# Editing a nanobody against UPF0291 protein HMPREF9443_00084

The target is UPF0291 protein HMPREF9443_00084, from Negativicutes: MEINAMINRINALAKKKKTSGLTPEELAEQKELYKEYLANIRSQLKAQLDNIEVVDEQPDKKQLH

The starting nanobody, numbered sequentially: EVQLVESGGGLVQPGGSLRLSCAASGFTSKYQYLSWVRQAPGKGLEWVATITQYLGLIDYVDSVKGRFTISRDNAKKSLYLQMNSLRAEDTAVYYCARFNLLPSGKNYRGQGTLVTVSS

Every structure and binding outcome here is computed, with nothing measured.

## Leu55 to Tyr, Asp59 to Asn

Q: The binder's Leu55 touches target Ile10 and Tyr34, and Asp59 forms a salt bridge with target Arg42. How does this mutant fare?

A: Predicted binding is reduced, and no reliable pose emerges. Lost charge pairing or added bulk could be responsible.

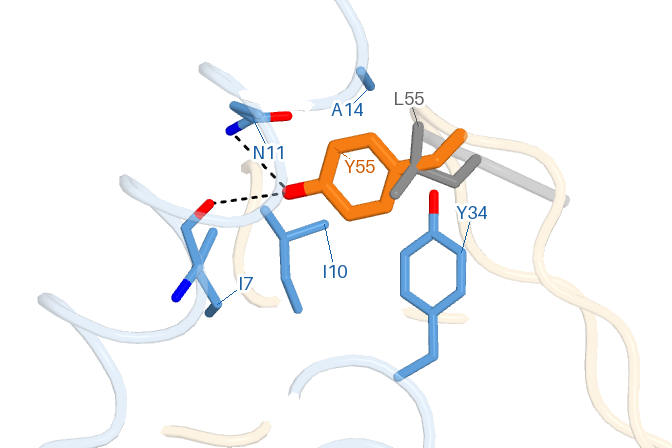
Leu55 to Tyr near target Ile10 and Tyr34, with the old side chain gray, the new orange and target residues blue. Here and below, any dashes link polar atoms that lie close in one sampled model; only those that persist from model to model count as bonds in the text.

## Ser35 to Tyr, Phe99 to Ile, Tyr108 to Arg

Q: Ser35 grazes target Leu45, Phe99 meets target Leu45, Gln48 and Ile52, and Tyr108 lies against target Glu53 and Val55. What follows?

A: The mutant is predicted to bind far worse and cannot be placed confidently. Tyrosine may crowd position 35, though no edit is isolated.

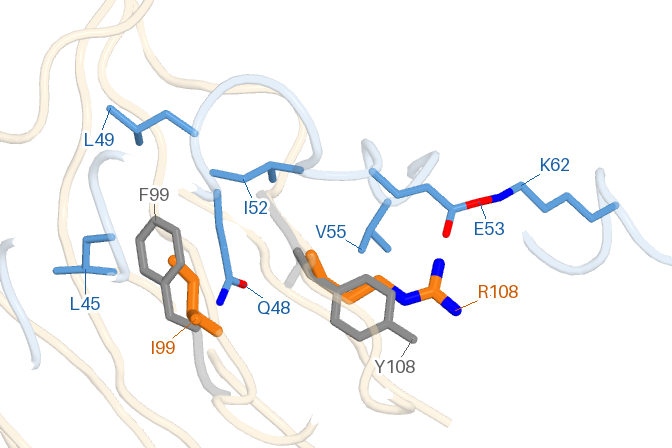
Phe99 to Ile and Tyr108 to Arg near target Leu45, Ile52 and Val55.

## Tyr33 to Phe, Thr50 to Gln

Q: Tyr33 hydrogen-bonds to target Tyr37 and touches target Ile41, while Thr50 meets target Leu45. Do these edits help?

A: The modelled interaction gets weaker. Both new residues contact target Ile41 and Leu45, but phenylalanine lacks the hydrogen-bonding hydroxyl, a possible cause.

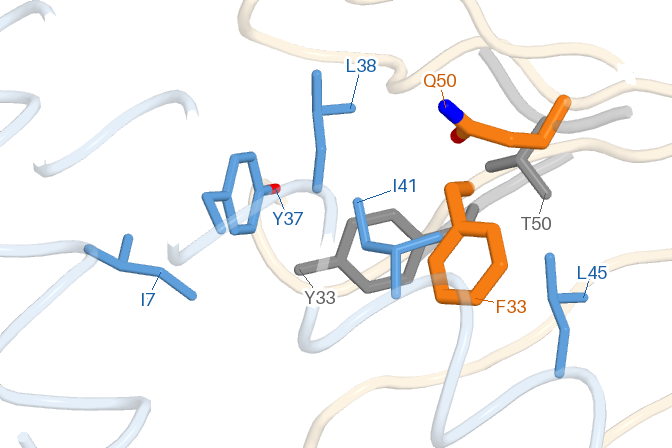
Tyr33 to Phe and Thr50 to Gln near target Tyr37, Ile41 and Leu45.

## Thr52 to Leu, Tyr108 to His

Q: Thr52 rests on target Tyr37, and Tyr108 on target Glu53 and Val55. What happens?

A: Predicted binding is about unchanged. Leu52 adds target Ile41 while His108 loses target Glu53, perhaps an even trade.

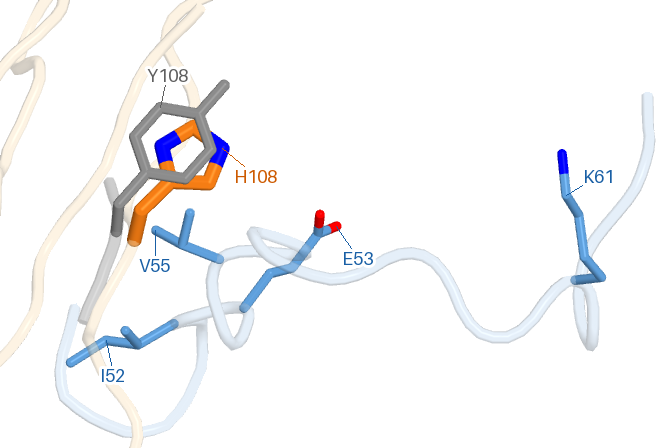
Tyr108 to His near target Glu53 and Val55.

## Lys30 to Gln, Thr52 to Ile, Asn107 to Leu

Q: Lys30 touches target Ile7, Thr52 touches target Tyr37, and Asn107 hydrogen-bonds to target Gln48, Asn51 and Glu53. How does the mutant compare?

A: It roughly ties the incumbent, still the starting design, in the prediction. Gln30 disengages, Ile52 keeps its contact and Leu107 loses those bonds. New hydrogen bonds to target Asn11 and Gln44 may compensate.

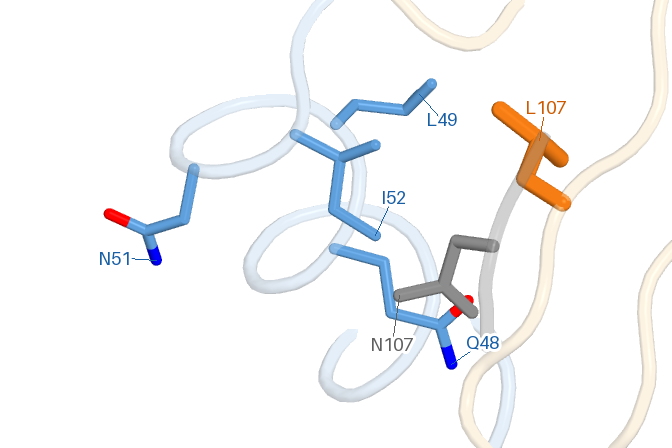
Asn107 to Leu near target Gln48 and Asn51.

## Lys30 to Asp, Tyr54 to Leu, Phe99 to Gly

Q: Lys30 meets target Ile7, Tyr54 meets target Asn11, and Phe99 covers target Leu45, Gln48 and Ile52. What results?

A: Predicted binding holds about level. Gly99 loses its contacts, possibly offset by Asp30 bonding to target Asn11 and Leu54 settling against target Ile7, Ile10 and Tyr37.

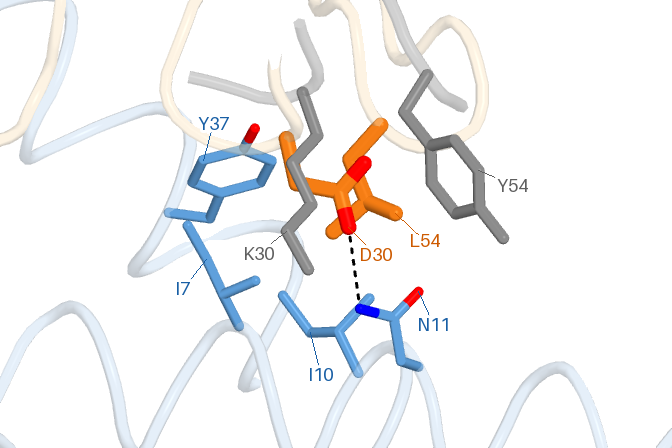
Lys30 to Asp and Tyr54 to Leu near target Ile7, Ile10 and Asn11.

## Tyr33 to Trp, Leu57 to Ile, Asn107 to Leu

Q: Tyr33 bonds to target Tyr37, Leu57 contacts target Tyr34, Tyr37 and Leu38, and Asn107 bonds to target Gln48, Asn51 and Glu53. What is expected?

A: The edits are predicted to impair binding, leaving no dependable pose. Leu107 is tolerated in an earlier mutant, so suspicion leans toward the other two.

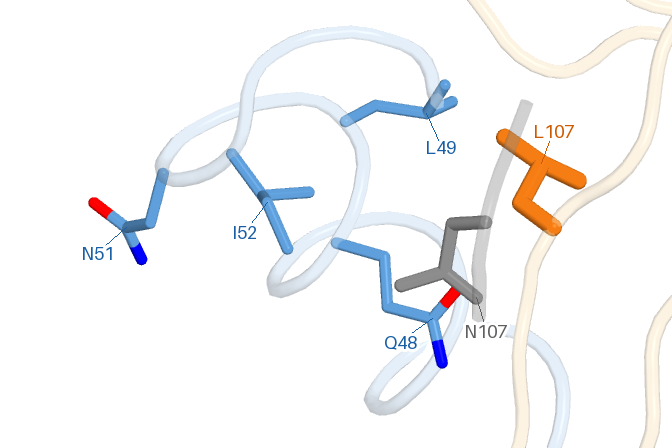
Asn107 to Leu beside target Gln48, Asn51 and Ile52.

## Tyr54 to Val, Leu55 to Gly

Q: Tyr54 touches target Asn11, and Leu55 touches target Ile10 and Tyr34. What does shrinking both do?

A: The modelled interaction stays much the same. Val54 gains target Ile7 and Ile10, which may balance the packing that Gly55 gives up.

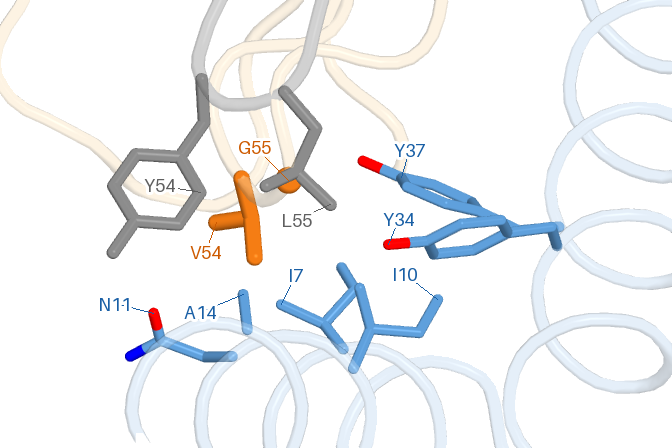
Tyr54 to Val and Leu55 to Gly near target Ile7, Ile10 and Tyr34.

## Tyr54 to Leu

Q: Tyr54 contacts only target Asn11. What does leucine do on its own?

A: Predicted binding is improved, making this mutant the incumbent. Leu54 keeps that contact and adds target Ile7 and Ile10. A branched aliphatic side chain probably fits this hydrophobic helix face better.

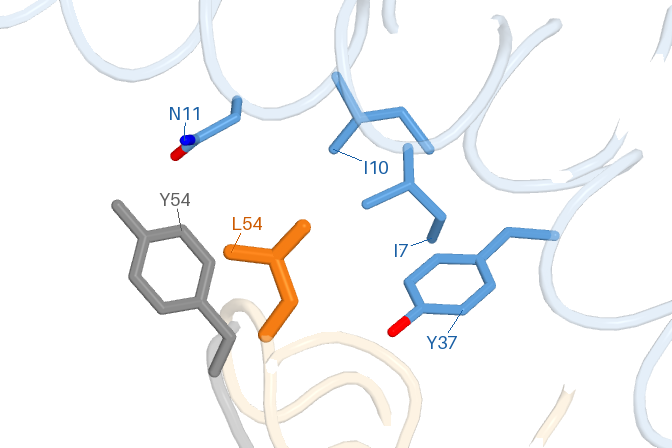
Tyr54 to Leu near target Ile7, Ile10 and Asn11.

## Tyr31 to Asp, Leu102 to Tyr, Tyr108 to Gly

Q: Tyr31 now covers target Ile3, Asn4 and Ile7, Leu102 brushes target Ile3, Asn4 and Gln44, and Tyr108 meets target Glu53 and Val55. Where does the mutant land?

A: It comes out behind in the prediction. Tyr102 bonds to target Asn4, but Asp31 disengages and Gly108 only grazes the target. Lost packing likely outweighs the gain.

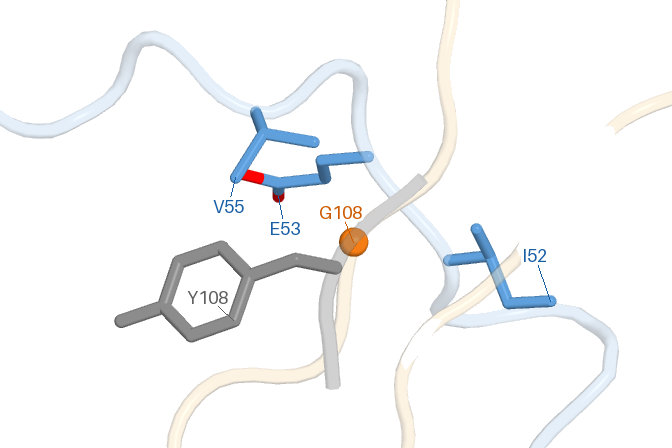
Tyr108 to Gly near target Glu53 and Val55.

## Lys30 to Arg

Q: Lys30 touches target Ile7 and hydrogen-bonds to target Asn8. Does arginine matter?

A: Predicted binding is essentially unchanged. Arg30 keeps the packing without the bond, suggesting that bond contributes little.

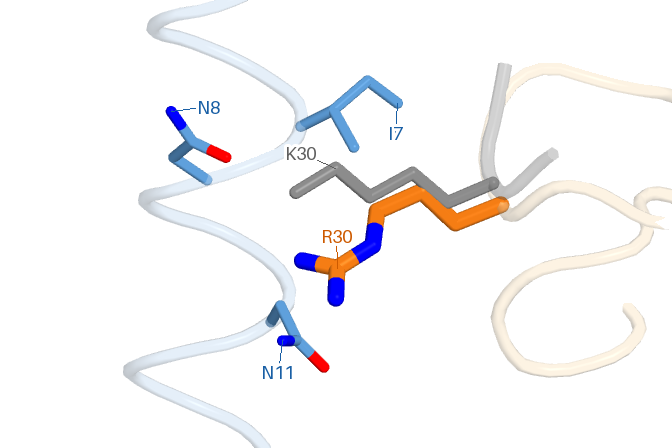
Lys30 to Arg near target Ile7 and Asn8.

## Phe99 to Tyr, Lys106 to Arg, Tyr108 to Val

Q: Phe99 contacts target Leu45 and Ile52, Lys106 skims target Glu53, and Tyr108 meets target Glu53 and Val55. What happens?

A: The mutant is predicted to bind better, and all three edits carry forward. Tyr99 contacts target Leu45 and Gln48, while Arg106 and Val108 make no lasting contact. These contacts do not explain the gain.

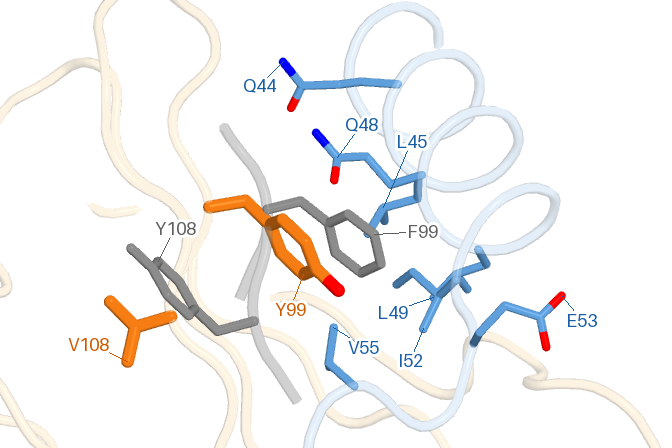
Phe99 to Tyr and Tyr108 to Val near target Leu45, Gln48 and Val55.

## Leu55 to Ala, Arg106 to Lys

Q: Leu55 sits against target Ala14 and Tyr34, while Arg106 has no regular partner. How does this pair fare?

A: The modelled interaction gets stronger, and both edits stay. Ala55 retains target Tyr34, Lys106 forms a salt bridge with target Asp56, and the backbone of binder Leu54 bonds to target Tyr37. Charge pairing or a better seated loop could account for it.

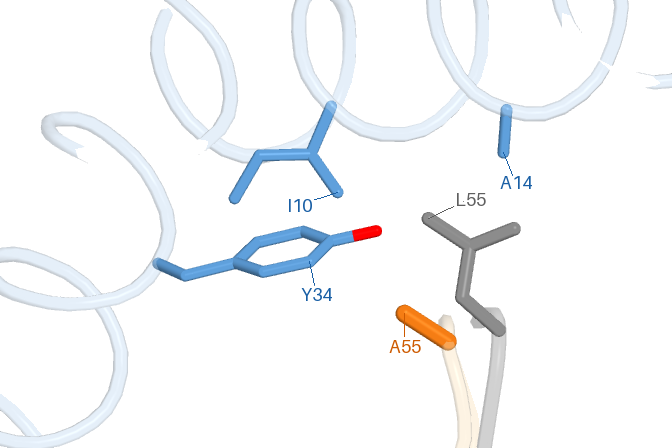
Leu55 to Ala near target Ala14 and Tyr34.

## Lys30 to Arg, Asn100 to Ser, Lys106 to Arg

Q: Lys30 contacts target Ile7 and Asn8, Asn100 has a backbone hydrogen bond with target Gln44, and Lys106 pairs with target Asp56. What follows?

A: Predicted binding barely moves. Arg30 keeps target Ile7, Ser100 keeps the backbone bond, and Arg106 switches to target Glu53, apparently a similar arrangement.

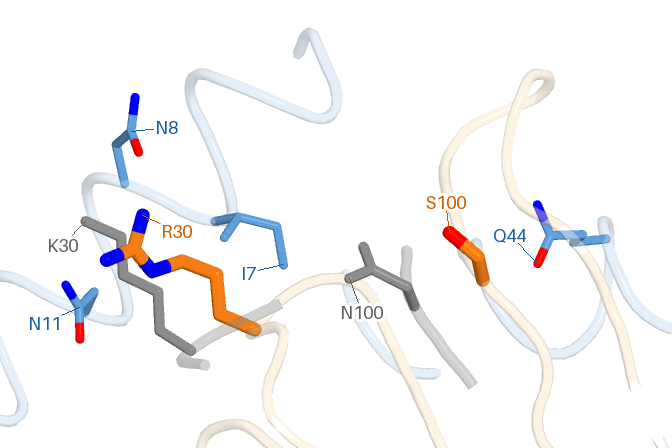
Lys30 to Arg and Asn100 to Ser near target Ile7 and Gln44.

## Lys30 to Arg, Asn100 to Ser, Gly105 to Val

Q: Lys30 again contacts target Ile7 and Asn8, and Asn100 target Gln44, while Gly105 has no stable contact. What results?

A: This mutant comes out ahead in the prediction and becomes the incumbent. Arg30 and Ser100 behave as before, and Val105 finds no partner. Comparison with the previous mutant points to Val105 or retaining Lys106, but the contacts offer no clear reason.

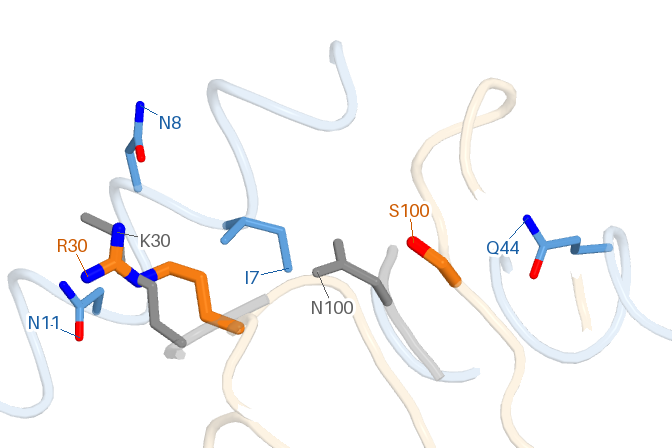
Lys30 to Arg and Asn100 to Ser beside target Ile7, Asn8 and Gln44.

## Tyr33 to Thr, Leu101 to Tyr

Q: Tyr33 now bonds to target Gln44 and touches target Ile41 and Leu45. Leu101 nestles among target Ile3, Ile7, Tyr37 and Asn40. How does the mutant compare?

A: Predicted binding is sharply reduced. Thr33 hardly reaches the target, and Tyr101 contacts only target Ile3 and Ile41. Together they probably disrupt packing across the helices.

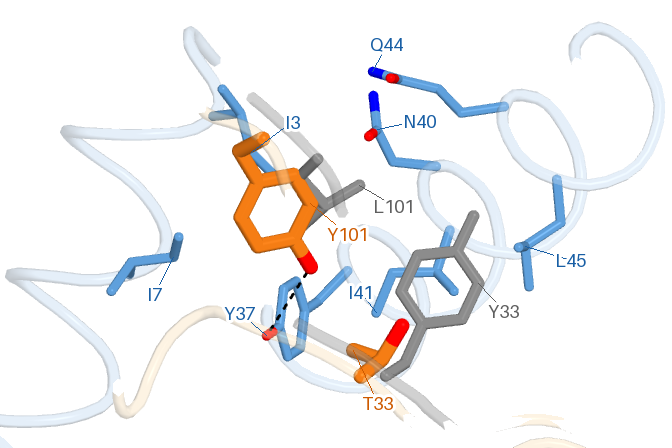
Tyr33 to Thr and Leu101 to Tyr near target Ile3, Tyr37 and Ile41.

## Arg30 to Ser, Leu57 to Val, Ala97 to Arg

Q: Arg30 touches target Ile7, Leu57 meets target Tyr34, Tyr37 and Leu38, and Ala97 grazes target Ile52. What is expected?

A: The modelled interaction gets much weaker. Ser30 makes only glancing contact, Val57 keeps its partners, and Arg97 has none. A bulky charge may fit poorly at 97, but the edits are not separated.

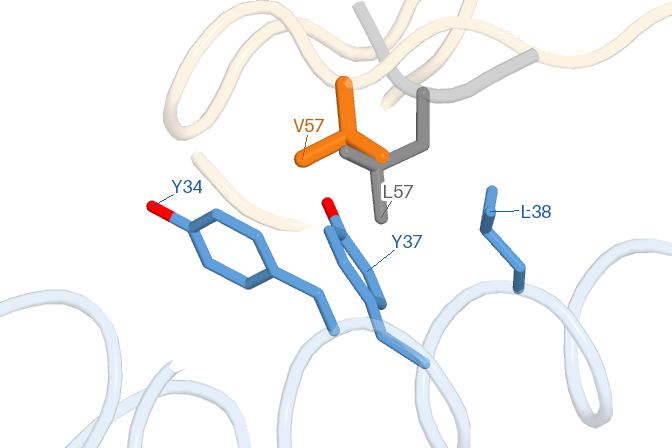
Leu57 to Val near target Tyr34, Tyr37 and Leu38.

## Arg30 to Asp

Q: Arg30 lies against target Ile7. What does reversing its charge do?

A: The edit is predicted to impair binding. Asp30 bonds to target Asn11, but both it and binder Leu101 lose target Ile7. That packing may matter more than charge, since the earlier Asp30 mutant keeps it and holds level.

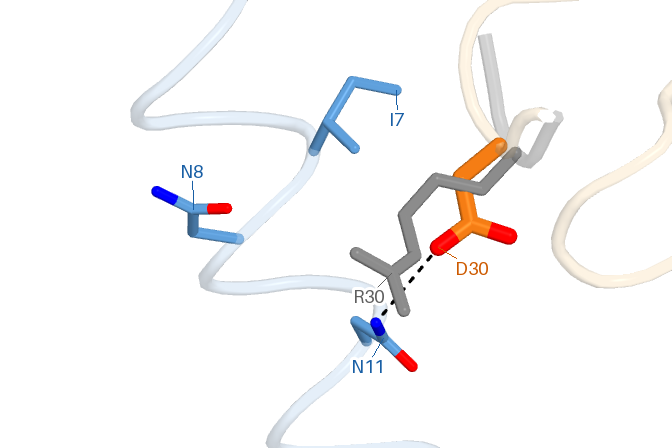
Arg30 to Asp near target Ile7 and Asn11.

## What this target wants

The best design carries Lys30 to Arg, Tyr54 to Leu, Leu55 to Ala, Phe99 to Tyr, Asn100 to Ser, Gly105 to Val and Tyr108 to Val. It is predicted to bind far better than the start, with a confidently modelled interface.

Its sequence: EVQLVESGGGLVQPGGSLRLSCAASGFTSRYQYLSWVRQAPGKGLEWVATITQLAGLIDYVDSVKGRFTISRDNAKKSLYLQMNSLRAEDTAVYYCARYSLLPSVKNVRGQGTLVTVSS

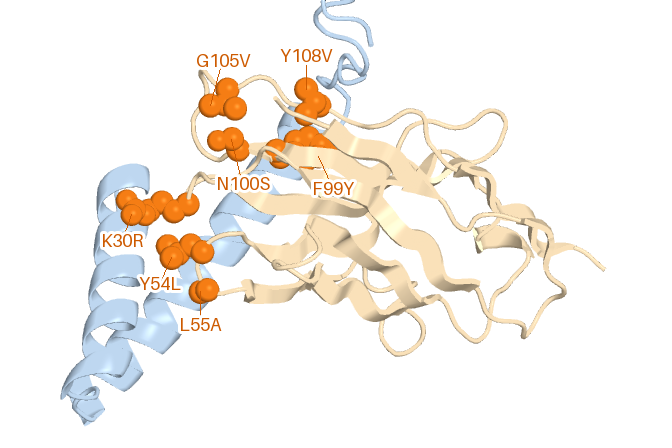
The final complex, with the target pale blue, the binder pale orange and changed side chains as orange spheres.

The predictions favor hydrophobic coverage of the target's helices. On the binder, that means leucine at 54 against target Ile7 and Ile10, the only gain traced to a single edit, plus leucines at 57 and 101 around target Tyr37. Tyrosines at 31, 33 and 99 combine packing with hydrogen bonds, Trp47 covers target Leu45 and Leu49, alanine suffices at 55, and a long side chain at 30 reaches target Ile7.

The favored design also pairs Asp59 with target Arg42 and Lys106 with target Glu53, while binder Asn107 and Arg109 form backbone bonds along the target's Glu53 to Val55 stretch. Judging mostly from combined edits, the predictions discourage replacing binder Tyr33 or Leu101, neutralizing Asp59, adding bulk at 35, 55 or 97, and putting aspartate at 30 or 31.